The binder covers a surface of Pcc1, a transcription factor from Giardia intestinalis, formed by a β-strand and the helical region beside it.

Target sequence: MSSGKHFSGALTLALSSSEEVDVLVKSLQGGVSLDAADTVTFSVEDTTVTVLIRASTLKQLRKMYGSYCEAADLVLETISRLGKTTIKN

Starting binder sequence: DDVIIIIIILLGIDEDDDDAVFSLSASRDTVTLTIESRSKNGTPRTITITIPKSAVKELKEILEEDAGDKSSKKMEEYMVAFLEVLAQ

Computed backbone of the complex, before any changes:
Amino acid sequence: MSSGKHFSGALTLALSSSEEVDVLVKSLQGGVSLDAADTVTFSVEDTTVTVLIRASTLKQLRKMYGSYCEAADLVLETISRLGKTTIKN
Amino acid sequence: DDVIIIIIILLGIDEDDDDAVFSLSASRDTVTLTIESRSKNGTPRTITITIPKSAVKELKEILEEDAGDKSSKKMEEYMVAFLEVLAQ
Repeated sequence: MSSGKHFSGALTLALSSSEEVDVLVKSLQGGVSLDAADTVTFSVEDTTVTVLIRASTLKQLRKMYGSYCEAADLVLETISRLGKTTIKN
Repeated sequence: DDVIIIIIILLGIDEDDDDAVFSLSASRDTVTLTIESRSKNGTPRTITITIPKSAVKELKEILEEDAGDKSSKKMEEYMVAFLEVLAQ
């Protein structure tokens, strides 16, 4: 636990449905692995997801928000592809 | 003003949306940069970065040490404007 300088950032995504929200949150919680120094809180309001990030340095904050942005872009593209290609196997 | 651009460079924020809206505000103890844009697939996105004012001295020192490209005079002007916002 660090009590020095702390920097915070929030990534907020306005999604189209609660199903997209559920997938995004679960995917980010399970898919992004960061150092123990990172502190990440997920919150959801209606269909808006907020990823709150706290870090002890600017470099750490940049790394964390970049990682979550990239991961979110990937998850959202995956959701879009699956929703458009509802093919049973 | 272009103070927001300096903050983006200092924080290494990568923004691909030409229509992104940037705003800078200051409170008693913090400075906040807000970026309203869209992700690559069109989802509305807001990035909010909050920096303690105590970190501003550190940022100022970094700028003064790293300013060395062809835009160094513009960078100085942006840095002064940035610091004036922080001082209120």

All structures and binding effects here come from a prediction model, not from experiments. Mutations are always in the binder, and each mutant is compared with the template, the best design so far.

## Mutant 1

What does I49→M do in the binder's third strand?

Prediction: Affinity is lower. Binder I49 lies against target Y65, but with methionine the model cannot place the binder reliably. A β-branched side chain may suit this strand better than a flexible one.

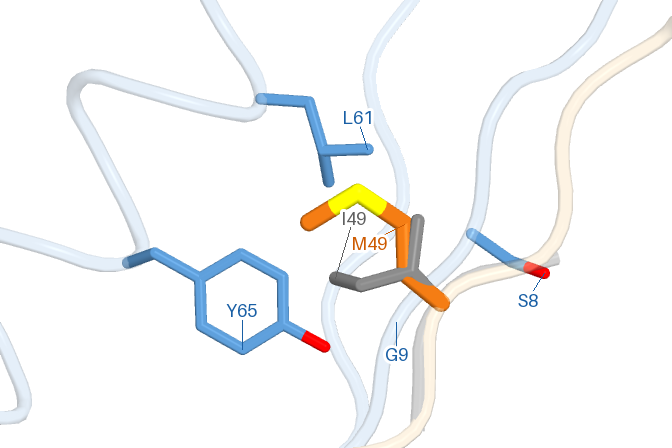
I49→M near target S8, G9, L61 and Y65, with the old side chain gray, the new one orange and target residues blue. Throughout, dashed lines are the polar contacts of just the one model drawn; the text follows the consensus of the predictions, so the two can differ.

## Mutant 2

How does G12→I fare in the loop after the first helix?

Prediction: Binding weakens. The glycine grazes target R62 and Y65, and isoleucine leaves the binding mode uncertain. The loop may accommodate a branched side chain poorly.

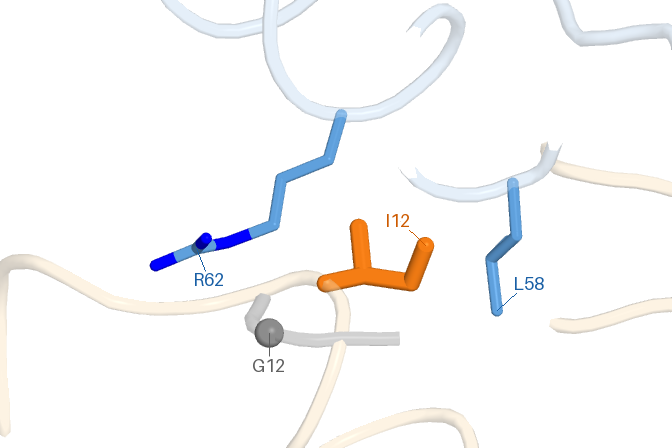
G12→I near target L58 and R62.

## Mutant 3

What follows from I47→E in the third strand?

Prediction: Affinity is higher, and this becomes the template. Isoleucine only brushes target A10, L11 and C69, whereas glutamate rests against target Y65 and hydrogen-bonds to it, a plausible source of the gain. Binder L10 also gains contact with target L58, while binder I13 and N41 lose their packing against target Y65 and L76, respectively.

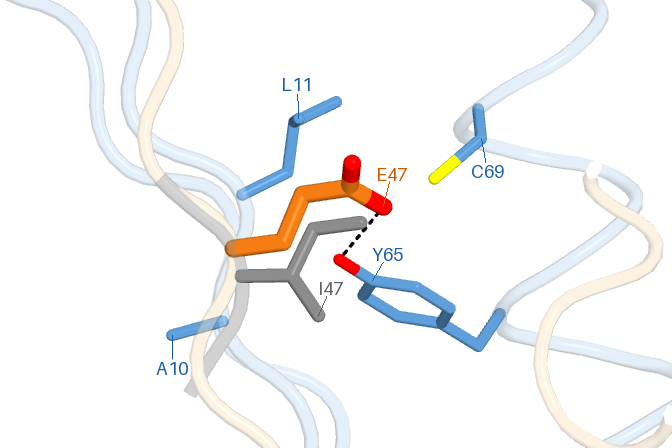
I47→E near target A10, L11, Y65 and C69.

## Mutant 4

What is the effect of L59→A in the second helix?

Prediction: A large gain, and the mutation is carried forward. Leucine touches target L58, while alanine makes no lasting target contact. That alone does not explain the result, though less bulk may let neighbouring parts of the binder settle better.

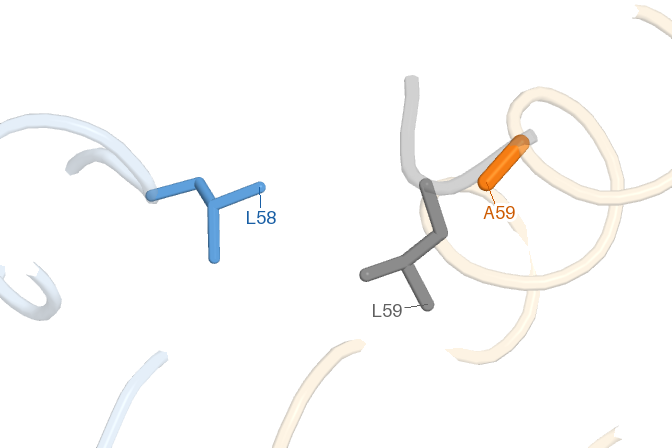
L59→A near target L58.

## Mutant 5

Does I62→L, further along that helix, matter?

Prediction: The mutant is inferior by the score. Neither side chain holds a contact with the target, yet binder L11 loses target L61. Altered packing within the binder could be responsible.

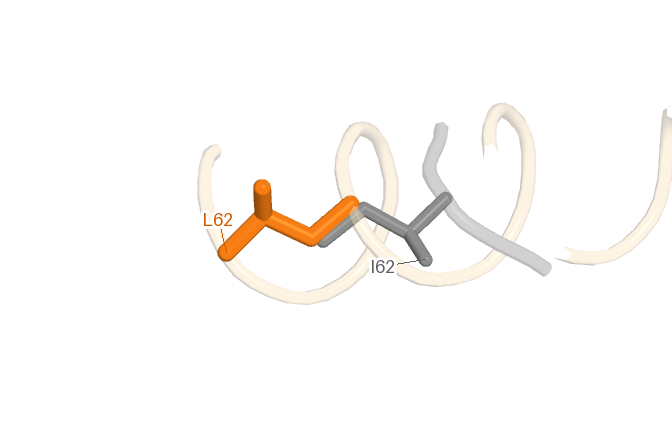
I62→L, with no target residue close enough to draw.

## Mutant 6

How does I49→M behave on the current template?

Prediction: Affinity is much lower. Isoleucine's contact with target Y65 again gives way to an unreliable placement, so the changes at binder positions 47 and 59 do not make methionine acceptable.

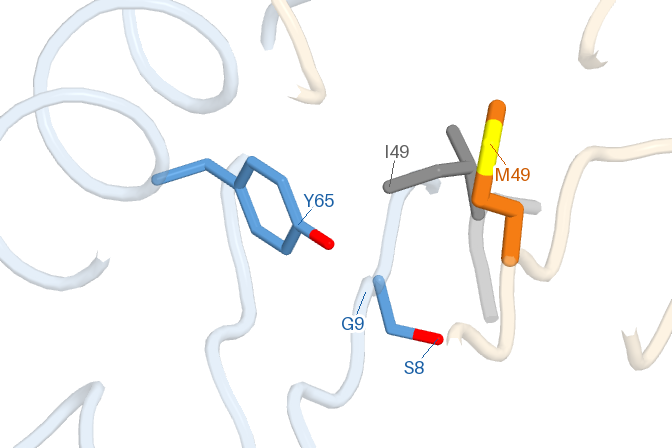
I49→M near target S8, G9 and Y65.

## Mutant 7

What happens with G12→N in the loop?

Prediction: A loss. Glycine's faint contact with target R62 disappears, and asparagine finds no stable partner on the target. Here it may give up glycine's flexibility for nothing in return.

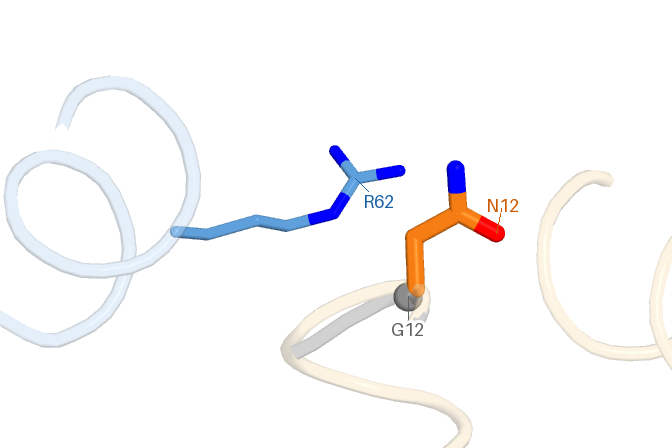
G12→N near target R62.

## Mutant 8

What does S39→F do in the second strand?

Prediction: Binding weakens sharply. Serine skims target L13 and L76, while phenylalanine presses against target L11, L13, A72, D73 and L76, and the binder shifts. New contacts form elsewhere, but binder T43 and R45 lose target L13, and binder L11 loses target L61. The ring seems to gain its contacts by displacing a better arrangement.

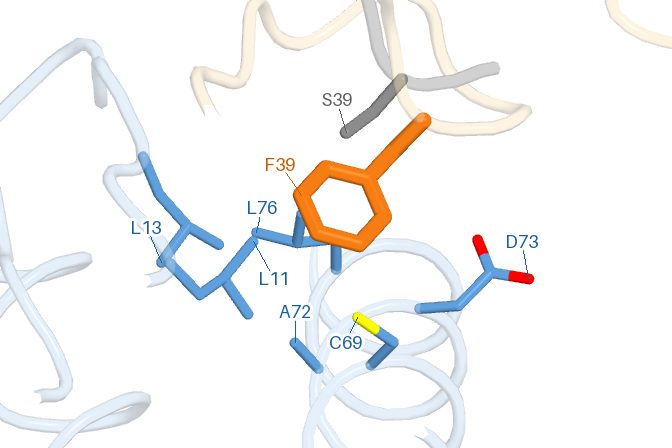
S39→F near target L11, L13, C69, A72, D73 and L76.

## Mutant 9

How does T46→E affect the third strand?

Prediction: Affinity is lower. The backbone hydrogen bond to target T12 survives, and binder T43 gains contact with target L76, so the contacts do not explain the loss. Threonine's stronger preference for β-structure might.

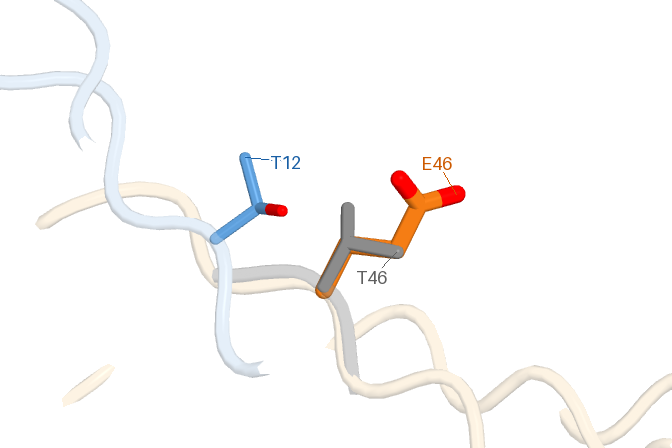
T46→E near target T12.

## Mutant 10

What comes of L10→R in the first helix?

Prediction: A large loss. Leucine sits against target L58, but arginine keeps no target contact, and binder L11 loses target L61 and R62. A positive charge probably fits poorly beside this hydrophobic patch and its basic neighbours.

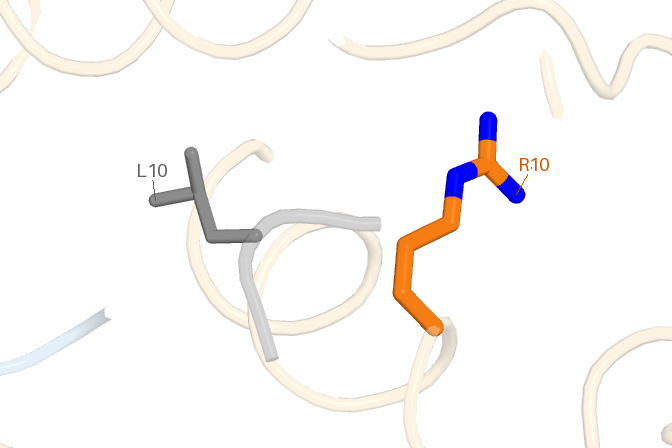
L10→R, with the old binder laid onto the new pose and no target residue close enough to draw.

## Mutant 11

And P52→Y, at the end of the third strand?

Prediction: The mutant is far inferior by the score. Both residues touch target H6 and F7, but binder L11 loses target L61. Proline's rigid backbone may help position the helix that follows.

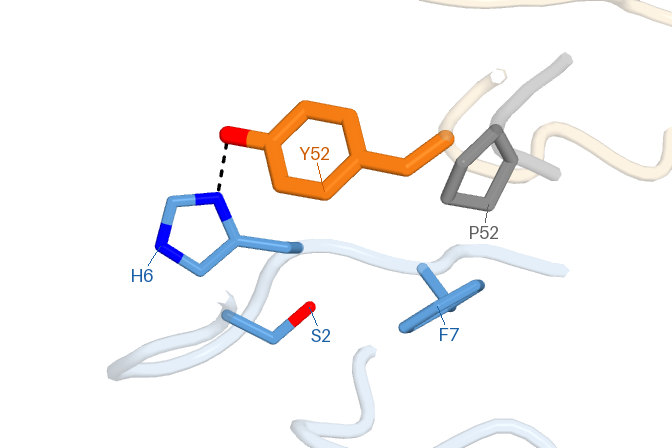
P52→Y near target S2, H6 and F7.

## Mutant 12

What does G12→N + D66→Y do?

Prediction: Binding strengthens, and both mutations enter the template. Binder N12 now lies against target R62, which glycine only grazes. Position 66, in the second helix, has no persistent target contact with either residue. Since G12→N alone is a predicted loss on the same template, the tyrosine appears to help indirectly, but it is not tested by itself.

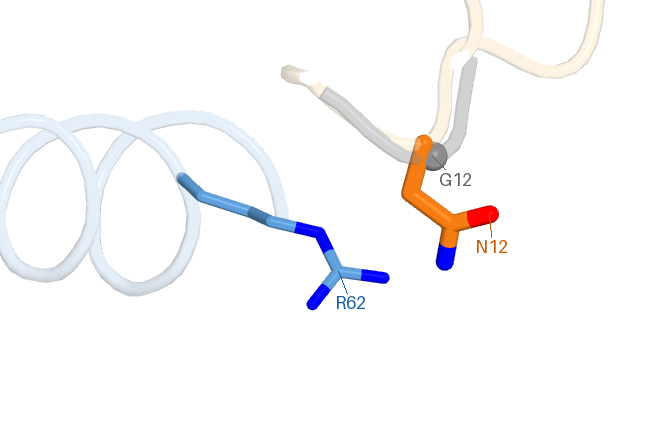
G12→N near target R62.

## Mutant 13

How does V3→L + N41→M fare?

Prediction: Affinity is much lower, and the binder's position becomes uncertain. Binder V3, in the first helix, has no regular target contact, while loop residue N41 hydrogen-bonds to the backbone of target L76. This pair alone cannot show which mutation matters.

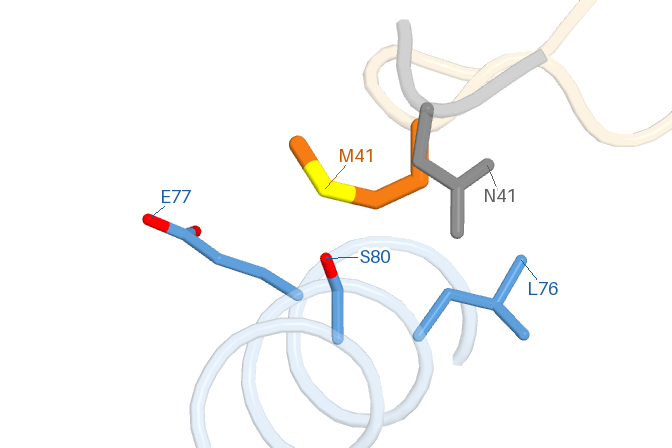
N41→M near target L76, E77 and S80.

## Mutant 14

What does N41→M do by itself?

Prediction: A large loss, again without a dependable binding mode, so this mutation suffices to do the damage. Methionine's side chain cannot replace the amide as a hydrogen-bond donor to the backbone of target L76, which is a likely reason.

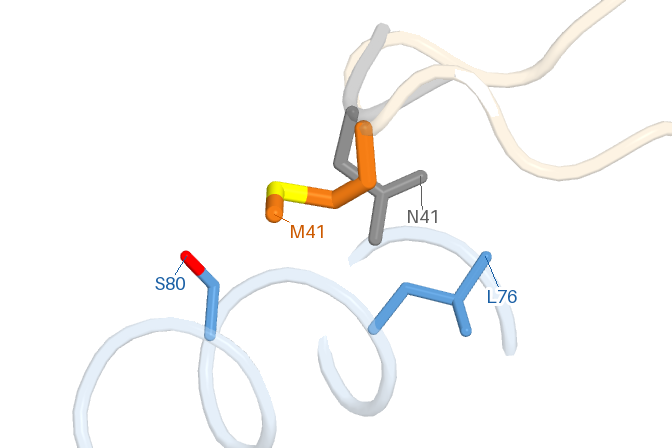
N41→M near target L76 and S80.

## Mutant 15

What is the effect of E84→R in the third helix?

Prediction: Binding weakens greatly. Glutamate just reaches target K59, and arginine makes no lasting target contact. Although the original contact is faint, reversing the charge may turn attraction into repulsion.

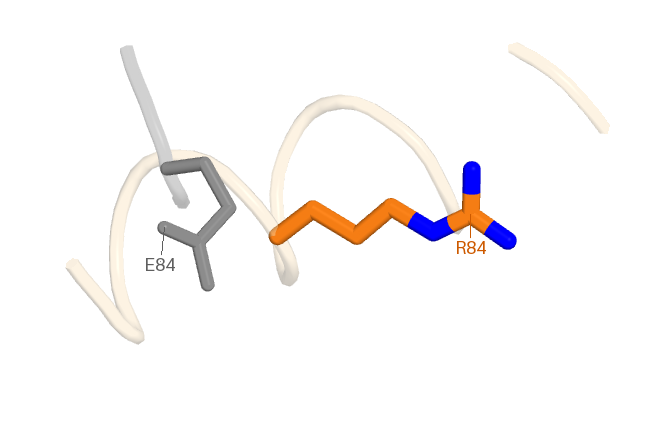
E84→R, with the old binder laid onto the new pose and no target residue close enough to draw.

## Mutant 16

How does L11→F change the first helix's fit?

Prediction: The mutant is inferior by the score. Phenylalanine keeps leucine's contacts with target L61 and R62 and adds target L58, but binder N12 loses target R62. The larger ring may nudge the adjoining loop away.

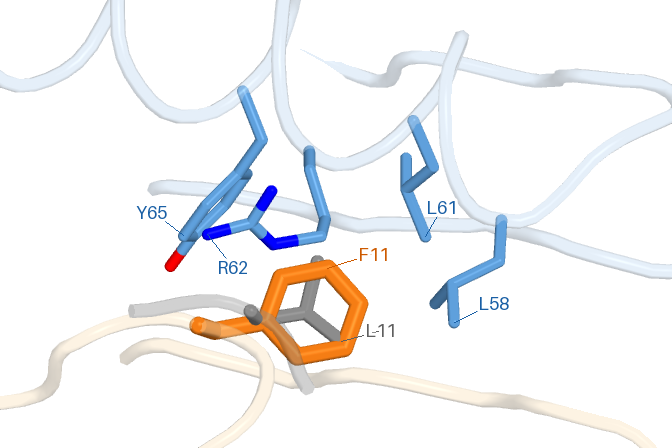
L11→F near target L58, L61, R62 and Y65.

## Mutant 17

What happens with E47→L + I49→M?

Prediction: Affinity is far lower. Both original side chains meet target Y65, glutamate with a hydrogen bond, and with both replaced the model finds no trustworthy arrangement. Their separate shares cannot be read from this mutant.

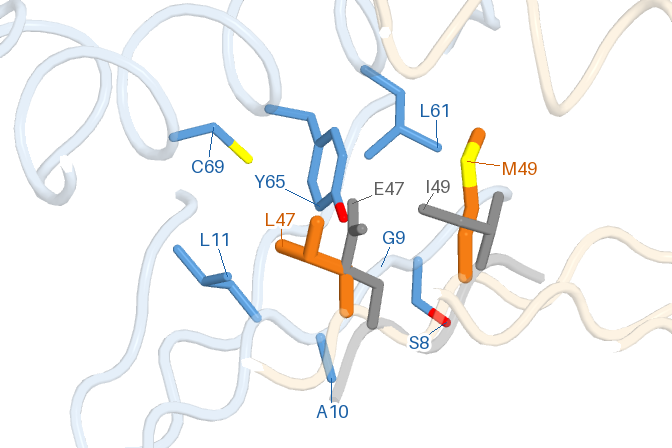
E47→L + I49→M near target S8, G9, A10, L11, L61, Y65 and C69.

## Mutant 18

What about L11→F + I49→M?

Prediction: A large loss. The template's contacts from binder L11 to target L61 and R62, and from binder I49 to target Y65, give way to an uncertain placement. Each mutation is also unfavorable alone, and neither appears to compensate for the other.

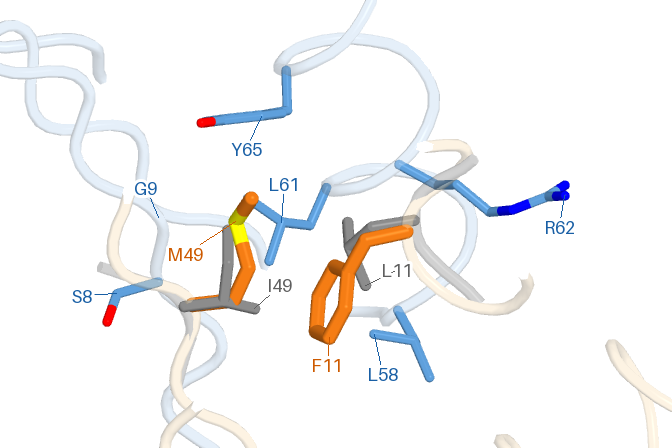
L11→F + I49→M near target S8, G9, L58, L61, R62 and Y65.

## Mutant 19

What does E47→L do alone?

Prediction: Binding weakens markedly, and the binder cannot be placed with confidence. Leucine cannot make glutamate's hydrogen bond to target Y65. Together with the I47→E result, this suggests that the site prefers a polar acceptor to a purely hydrophobic side chain.

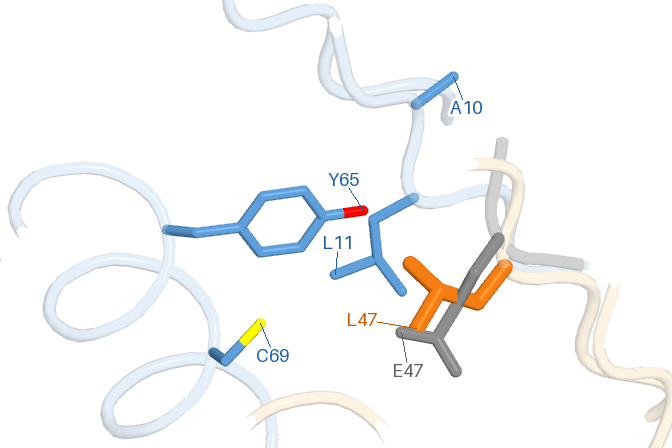
E47→L near target A10, L11, Y65 and C69.

## The resulting design

The best design is mutant 12, which carries G12→N + I47→E + L59→A + D66→Y. Its predicted affinity is far higher than that of the starting binder, and its interface is modelled with confidence.

Final binder sequence: DDVIIIIIILLNIDEDDDDAVFSLSASRDTVTLTIESRSKNGTPRTETITIPKSAVKEAKEILEEYAGDKSSKKMEEYMVAFLEVLAQ

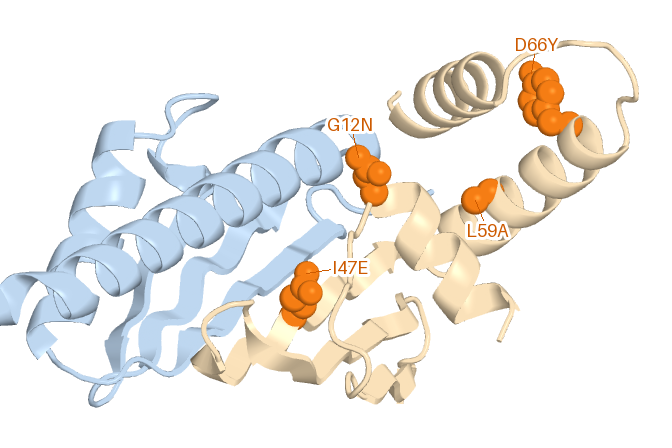
The final complex, with the target pale blue, the binder pale orange and side chains that differ from the start as orange spheres.

## What this target wants

The predictions favor a binder strand paired with the target's strand, with backbone hydrogen bonds from binder P44, T46, T48 and T50 to target A14, T12, A10 and S8, respectively. Along the binder strand, they favor threonine at 46, glutamate at 47 to hydrogen-bond with target Y65, isoleucine at 49 against the same ring, and proline at 52 beside target H6 and F7. Binder N41 adds a hydrogen bond to the backbone of target L76.

Against target L58, L61 and R62, the predictions favor leucines at binder positions 10 and 11. Binder L83, L86 and A87 also cover target R62, L58 and K59, respectively, and an acidic residue at binder 84 is preferred near target K59. In the binder's second helix, small alanine is favored at 59 and isoleucine at 62, while asparagine at loop position 12 is favored only together with tyrosine at 66.

The substitutions to avoid in the binder, by these predictions, are arginine at 10 or 84, methionine at 41 or 49, isoleucine at 12, aliphatic residues at 47, and aromatic rings at 11, 39 or 52. The phenylalanines show that touching more of the target need not raise predicted affinity.